A leucine in a loop, with an aspartate right beside it, was the landmark of this site on bacterial translation initiation factor IF-1. The binder was an antibody Fv, numbered here sequentially along each chain. Every structure and outcome below was computed, not measured.

Target sequence: MKNNVTTIEGEVIENLPNTLFKIHLDESEKIIIGYLSGKMRKHYIKILPGDRVKVEMTPYDLDRGRIVYRKSS

Starting design: VH: QVQLVQSGAEVKKPGASVKLSCKASGYTFTDYYTHWVRQAPGQSLEWLGWINPEYDVTQYSQKFQDRVTITRDTSARTSYMELSSLRSGDTAVYFCARHLGRSTGTPLEYWGKGTLVTVSS VL: DIQMTQSPDSLAVSLGERATINCKSSQSLFYKLVNKNLLAWYQQKPGQPPKVLIYWASTRLSGVPDRFSASGSGTDFTLTISSLQAADVAVYYCHQTYGSRETFGQGTKVEIK

Folding the sequences together gives this model.
């Protein structure tokens, strides 16, 4: 596995079933599917539309990312 | 082998709607977005939108966002595109397509044969 | 939306000569996640769907002849056919996949002079 993880900031647009999130990335304006990191799931972190997030992504999937940080709106 | 099989040609009157289908085979339908692209006779390609069939998430071109709806039926491995308030300028071949990799950042490598929609009085 | 403008709209090139097609985007297509410009080139012949030639600005798909090459970065991109053959008569499109809303250039028709 390549250790080529990039952190990209974005805004949560909508909550999806199964604790997933529609995220609008900065710069590119891409819409991706975000999922909580294991640590954030363990701590029951609540994500709401409008929240700013940091998403870890790999070059192998441009449409999904792992949410590792939340800044409340 | 990846295949995208599209529904047959349609003739519609102005003001009507059309709903086209695109059945996927040869890959896991929910792993890839389905795109819709049209081309009027002798004209350029126009991207209409995509759907993530796993989560029913869509994005549409700004030009068509008020008239186009893309849906899917995961059990049938089929995407649908509905275009409403048809006008003569909507006469075109409508394609469905799938991207090369598992990401929308890659090009559209697999295409259906297209469906001709003719809008006339 | 990201606007994609091709030039020229059409060109006529003698067999065996070089054909050059340009594509400009209204904003940079460089995507840091993959360290690539998210721009593809397609060939389309009458009655057929488009065929991918090159993606990520310069990566030629397997099976695409070596005479097709492409370069560019940011907002300016070029497709080159180094020695035009009869089979290369077609319309060529650039396509950006950087934004969530994708766009094609208007196309460039290549003919034999």
């Amino acid at each position: 596995m390549k250790n080529n993880v990039t952190t990209i900031e974005g805004e949560v647009i909508e909550n999806l079933p199964n604790t997933l999130f529609k995220i609008h990335l900065d710069e590119s304006e891409k819409i991706i599917i975000g999922y909580l990191s294991g640590k954030m799931r363990k701590h029951y972190i609540k994500i709401l539309p409008g929240d700013r997030v940091k998403v870890e992504m790999t070059p192998y999937d441009l449409d999904r990312g792992r949410i590792v940080y939340r800044k409340s709106s | 082998q990846v295949q995208l099989v599209q529904s047959g040609a349609e003739v519609k009157k102005p003001g009507a709607s059309v709903k086209l289908s695109c059945k996927a085979s040869g890959y896991t339908f929910t792993d890839y977005y389905t795109h819709w692209v049209r081309q009027a006779p002798g004209q350029s390609l126009e991207w209409l939108g995509w759907i993530n069939p796993e989560y029913d998430v869509t994005q549409y071109s700004q030009k068509f966002q008020d008239r186009v709806t893309i849906t899917r039926d995961t059990s049938a491995r089929t995407s649908y595109m509905e275009l409403s308030s048809l006008r003569s300028g909507d006469t075109a071949v409508y394609f469905c397509a799938r991207h090369l990799g598992r990401s929308t950042g890659t090009p559209l490598e697999y295409w259906g044969k297209g469906t001709l929609v003719t809008v006339s009085s | 939306d990201i606007q994609m403008t091709q030039s020229p709209d059409s060109l006529a090139v003698s067999l065996g000569e070089r054909a050059t097609i340009n594509c400009k985007s209204s904003q940079s297509l460089f995507y840091k996640l993959v360290n690539k410009n998210l721009l593809a080139w397609y060939q389309q012949k009458p009655g057929q769907p488009p065929k991918v030639l090159i993606y990520w600005a310069s990566t030629r798909l397997s099976g695409v002849p070596d005479r097709f090459s492409a370069s560019g970065s940011g907002t300016d991109f070029t497709l080159t056919i180094s020695s035009l053959q009869a089979a290369d008569v077609a319309v060529y499109y650039c396509h950006q996949t950087y934004g969530s809303r994708e766009t094609f250039g208007q196309g460039t028709k290549v003919e034999i002079k």

That leucine, target L62, met VL Y31, L33 and V34 along with VH S103, while its neighbor D63 met VH Y33 and T104. On the target's strands, CDR-H2 covered L16, L20, K22, I31 and I33, and VH E54 formed a salt bridge with target R64. CDR-L3 ran along target residues S28 to K30. This design was the first baseline, and any variant that beat the baseline replaced it.

In round 1, predicted affinity following VH T28D/T104R and VL G99T turned out far lower, and the complex could not be modelled reliably. VH T28 had made no steady contact and VL G99 only glancing ones, but VH T104 had hydrogen-bonded to target D63. A long arginine may have fitted poorly there, although the mutations were not separated.

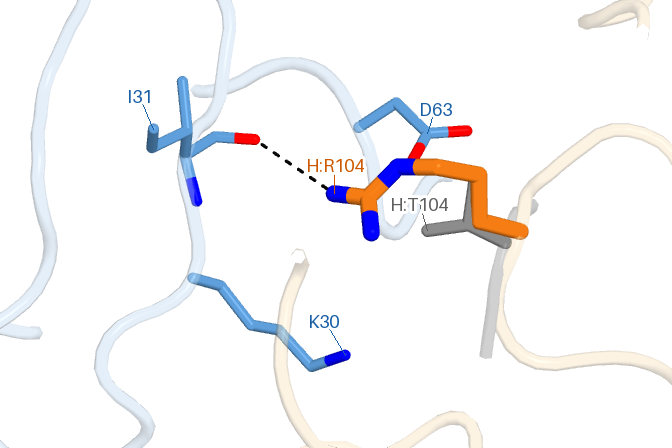
VH T104R near target K30, I31 and D63, with the old side chain gray, the new one orange and target residues blue. Each close-up shows one of several predicted models, with close polar atoms joined by dashes; the text follows the consensus of the predictions, so the two can differ.

Round 2, VH V57W, registered a predicted decline from the baseline. In CDR-H2, valine had rested against target L16 and K22. Tryptophan kept K22 and reached I32 and I33 but left L16, and VH W50 lost target I31. The large ring probably disturbed the surrounding fit.

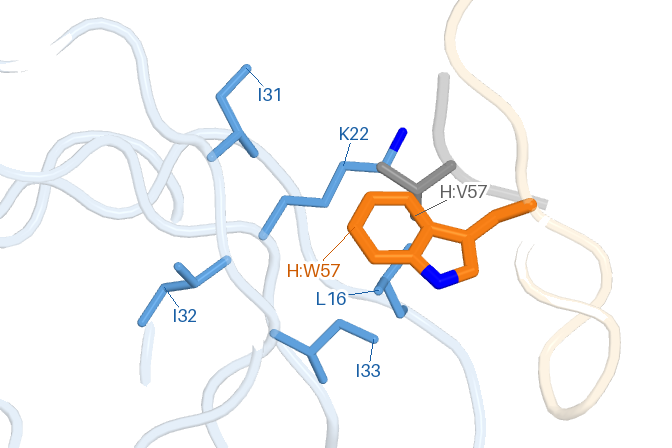
VH V57W with target L16, K22, I31, I32 and I33.

Round 3 combined VH V57M/G105P with VL G99L, and the consequence for modelled binding was a loss. VH P105 gained target L62 and VL L99 gained target E29, but VL Y31 lost L62. Like tryptophan, methionine at VH 57 gave up target L16, and VH W50 again lost target I31. The repetition suggested that this position suited a compact side chain.

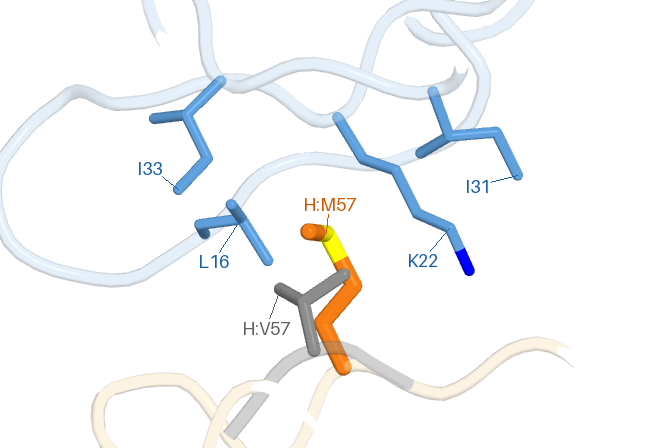
VH V57M with target L16, K22, I31 and I33.

In round 4, predicted affinity after VH Q59W and VL Y31L came out higher. The CDR-H2 glutamine had only grazed target I31, whereas tryptophan lay against both I31 and K22. An indole ring can cover an aliphatic side chain and the hydrocarbon stem of a lysine together. In CDR-L1, leucine kept target L62 and released K30. VL S100 also moved its hydrogen bond from the backbone of target E29 to that of I31. Both mutations entered the baseline, with the credit undivided.

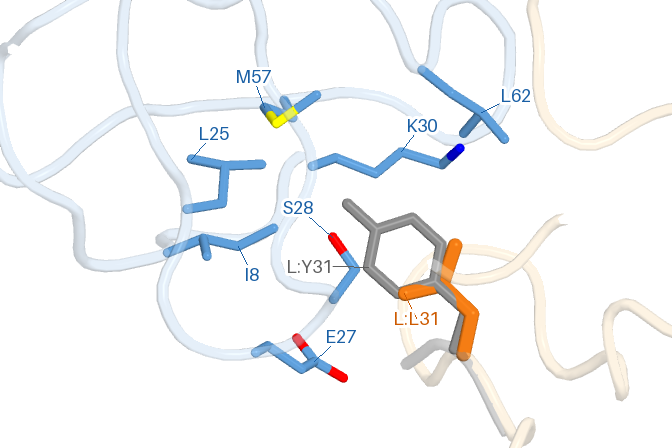
VL Y31L among target residues including E27, S28, K30, M57 and L62.

Round 5, VH Y33I with VL K32R/L33F, showed a steep predicted decline and gave no dependable complex. VH Y33 had leaned on target D63, VL K32 had brushed target E27, and VL L33 had nestled among target M57, T58, P59 and L62. Losing the tyrosine or forcing a rigid ring into the leucine's place could each have been responsible.

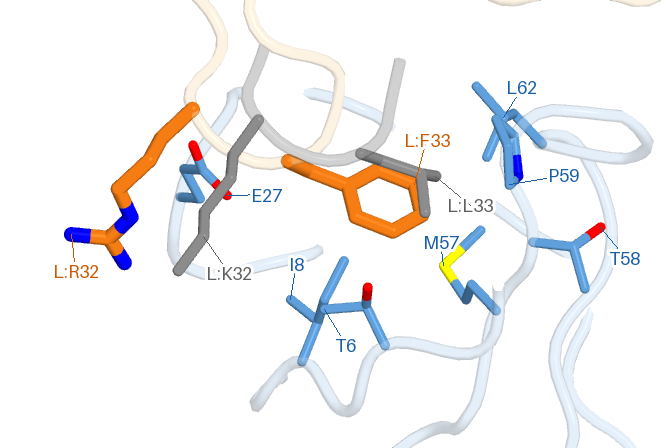
VL K32R/L33F near target T6, E27, M57, T58, P59 and L62.

For VH T58I and VL S100K in round 6, the computed effect on binding was a loss. VH 58 kept its backbone hydrogen bond to target K22, but VH V57 lost touch with that lysine. VL S100 had contacted target K30 and I31 and hydrogen-bonded to the I31 backbone. Lysine still touched I31 but traded that bond for a main-chain one with target E29, hinting that the small hydroxyl had been useful.

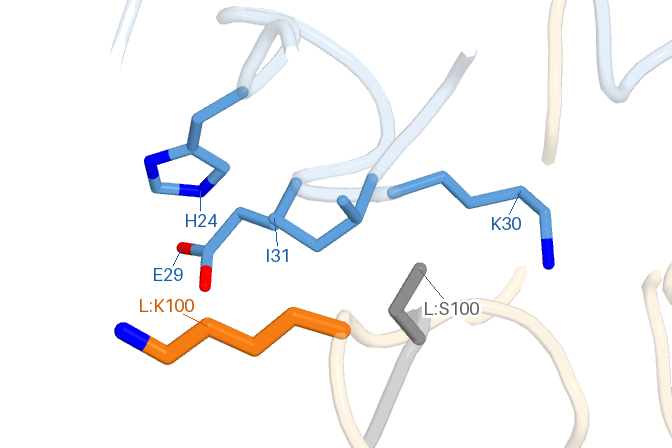
VL S100K with target H24, E29, K30 and I31.

Affinity following VL S100W alone, in round 7, was predicted to be far lower, and no convincing placement emerged. Serine had sat close against the target strand at K30 and I31. Tryptophan probably lacked room there, and it had no hydroxyl to offer the backbone.

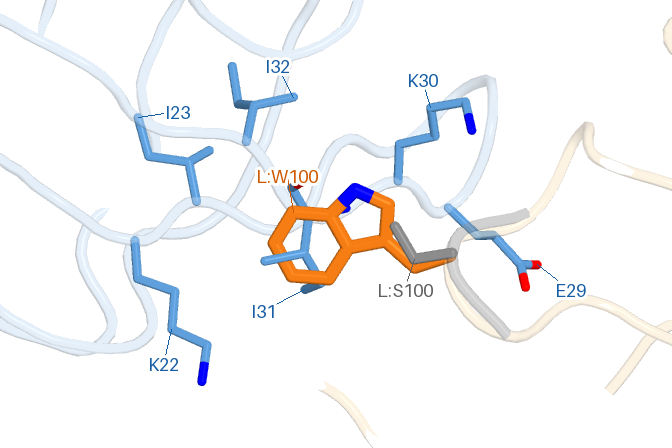
VL S100W laid onto the earlier design's pose, near target K22, E29, K30, I31 and I32.

Round 8, VH Y33A/W59N with VL L31I, fell far below the baseline in predicted affinity, leaving the binding geometry unresolved. It removed the aromatic rings that had met target D63, K22 and I31, and reshaped the side chain beside target L62. Lost packing surface was a plausible cause, but no single mutation could be blamed.

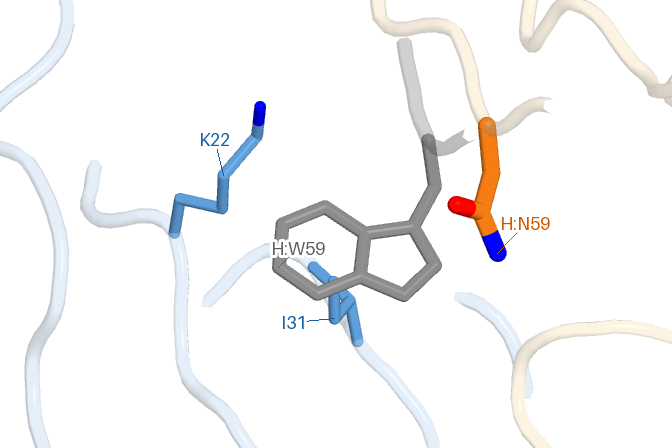
VH W59N with target K22 and I31.

Round 9 brought together VH W59E and VL L33K/S100R, and the expected consequence for binding was a large loss. Again the complex was too uncertain to read. Charges had replaced the tryptophan over target I31, the leucine beside target M57 and L62, and the serine against the target strand. Burying charges is costly because they must shed water, which may have contributed.

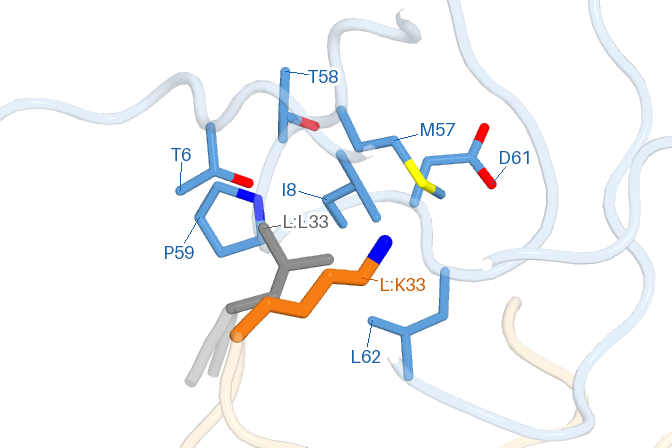
VL L33K among target residues including M57, T58, P59, D61 and L62.

In round 10, modelled affinity after VL L33S turned out far lower, with no trustworthy structure. Serine was too short and polar to reproduce the leucine's packing with target M57, T58, P59 and L62, the likely reason for the drop. Phenylalanine and lysine had fared similarly alongside other mutations, but this round isolated the position.

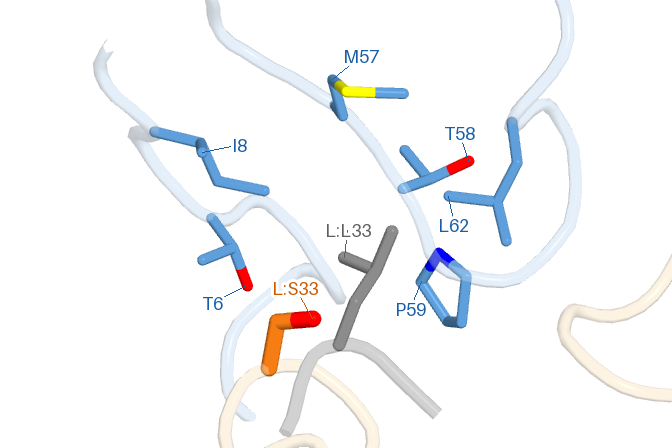
VL L33S with target T6, I8, M57, T58, P59 and L62.

Round 11, the reversion VH W59Q, marked a predicted decline from the baseline. Glutamine lost the contact with target K22 and once more only skimmed I31. Since VL L31 stayed in place, the comparison showed that the tryptophan contributed in its own right, presumably by covering that nonpolar surface.

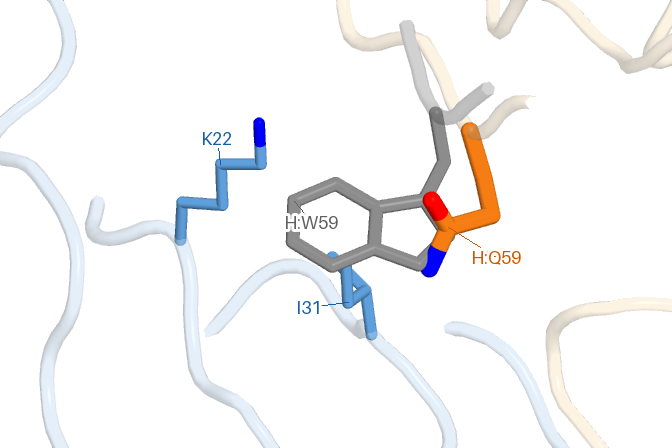
VH W59Q with target K22 and I31.

For VL G99T in round 12, the effect on computed binding was a gain, and the mutation joined the baseline. Glycine and threonine alike made only faint contact with target S28, E29 and K30, so direct packing did not explain it. Next door, however, VL Y98 recovered a backbone hydrogen bond to target K30 that it had lost in round 4. Threonine restricts a backbone more than glycine does and may have steadied CDR-L3. The same mutation had appeared in round 1, a reminder that a combination's outcome need not apply to each member.

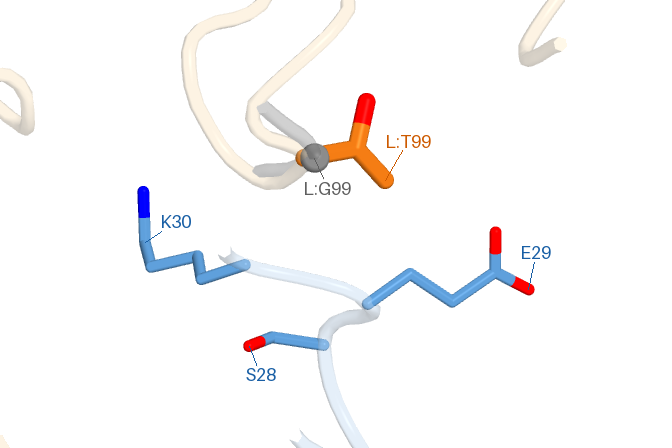
VL G99T with target S28, E29 and K30.

In round 13, predicted affinity following VL T97S was essentially unchanged, and the baseline kept threonine. This CDR-L3 residue hydrogen-bonded to target K30 through its backbone both before and after, so the methyl group apparently mattered little.

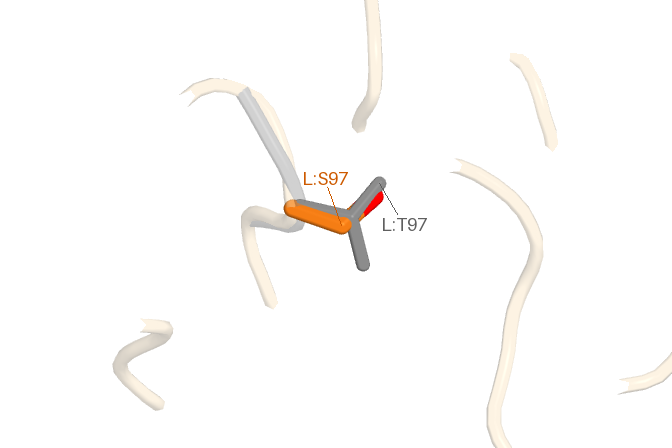
VL T97S, with no target residue close enough to be drawn.

Round 14, VH T58D with VL Y98V, scored as a predicted decline from the baseline. VH 58 retained its backbone bond to target K22, and VH T104 gained a hydrogen bond to target K30. Valine at VL 98, however, lost the tyrosine's packing against target S28 and its backbone bond to K30. That loosening of CDR-L3 was the likelier cause, though it was not tested alone.

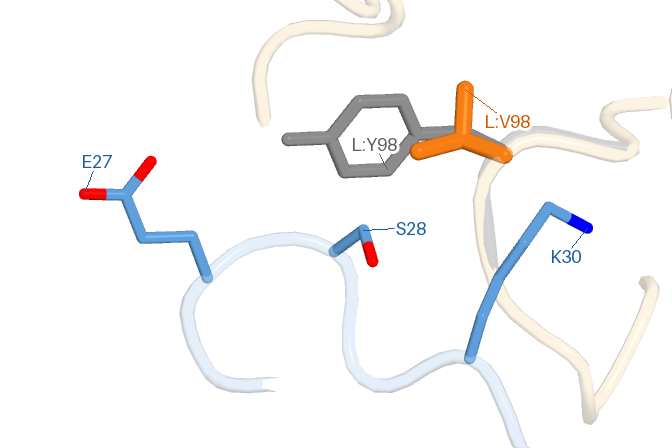
VL Y98V with target E27, S28 and K30.

With VH T58D/H99K/T104S in round 15, the modelled consequence for binding was a gain. This time the CDR-H2 aspartate added a salt bridge with target K22 to its backbone bond. In CDR-H3, S104 kept the threonine's hydrogen bonds to target D63 and added one to K30, while position 99 made no steady contact as either histidine or lysine. VH Y33 also gained a hydrogen bond to target D63, although VH S103 lost target L62. Better polar pairing plausibly explained the result, but the credit belonged to the set, and all three mutations were kept.

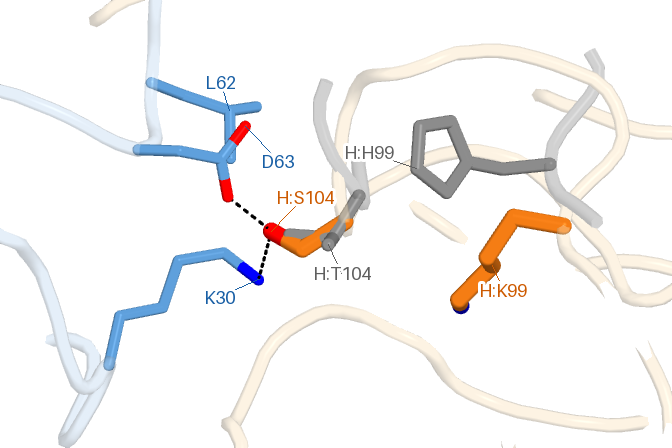
VH H99K/T104S near target K30, L62 and D63.

That variant was the best overall, carrying VH T58D/Q59W/H99K/T104S and VL Y31L/G99T. Its interface was modelled with confidence, and its predicted binding was far better than that of the starting design.

Final design: VH: QVQLVQSGAEVKKPGASVKLSCKASGYTFTDYYTHWVRQAPGQSLEWLGWINPEYDVDWYSQKFQDRVTITRDTSARTSYMELSSLRSGDTAVYFCARKLGRSSGTPLEYWGKGTLVTVSS VL: DIQMTQSPDSLAVSLGERATINCKSSQSLFLKLVNKNLLAWYQQKPGQPPKVLIYWASTRLSGVPDRFSASGSGTDFTLTISSLQAADVAVYYCHQTYTSRETFGQGTKVEIK

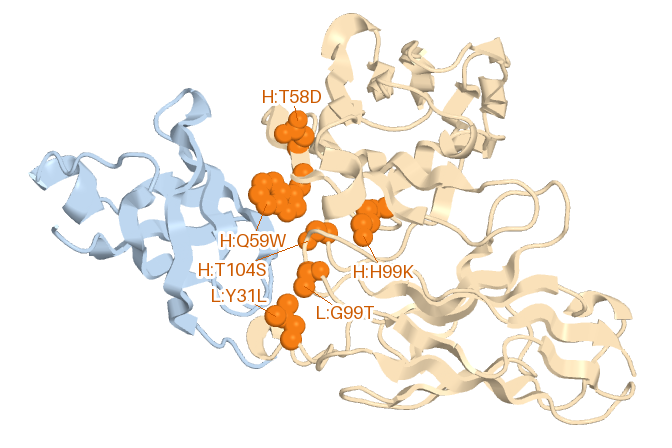
The final complex, with the target pale blue, the binder pale orange and side chains that differ from the start as orange spheres.

Taken together, the predictions favored nonpolar cover for two patches of this target. The patch around target M57, P59 and L62 called for leucine at VL 33, flanked in the best design by VL L31 and V34. The strand surface at target L16, K22 and I31 suited a broad tryptophan at VH 59 and a compact valine at VH 57.

At the polar contacts, the predictions favored small hydroxyl side chains: serine at VL 100 for the target I31 backbone, and serine or threonine at VH 104 for target D63, supported by VH Y33. Along target S28 to K30, they preferred VL Y98 followed by threonine, with either threonine or serine at VL 97. Aspartate at VH 58 could pair with target K22, though its separate value remained unknown.

The clearest things to avoid, by these predictions, were bulk at VH 57 or VL 100, a small polar residue at VL 33, and giving up the ring at VH 59. Long charged side chains at VH 104, VL 33 or VL 100, and replacements for VH Y33 or VL Y98, were also disfavored, but only on the weaker evidence of combined mutations.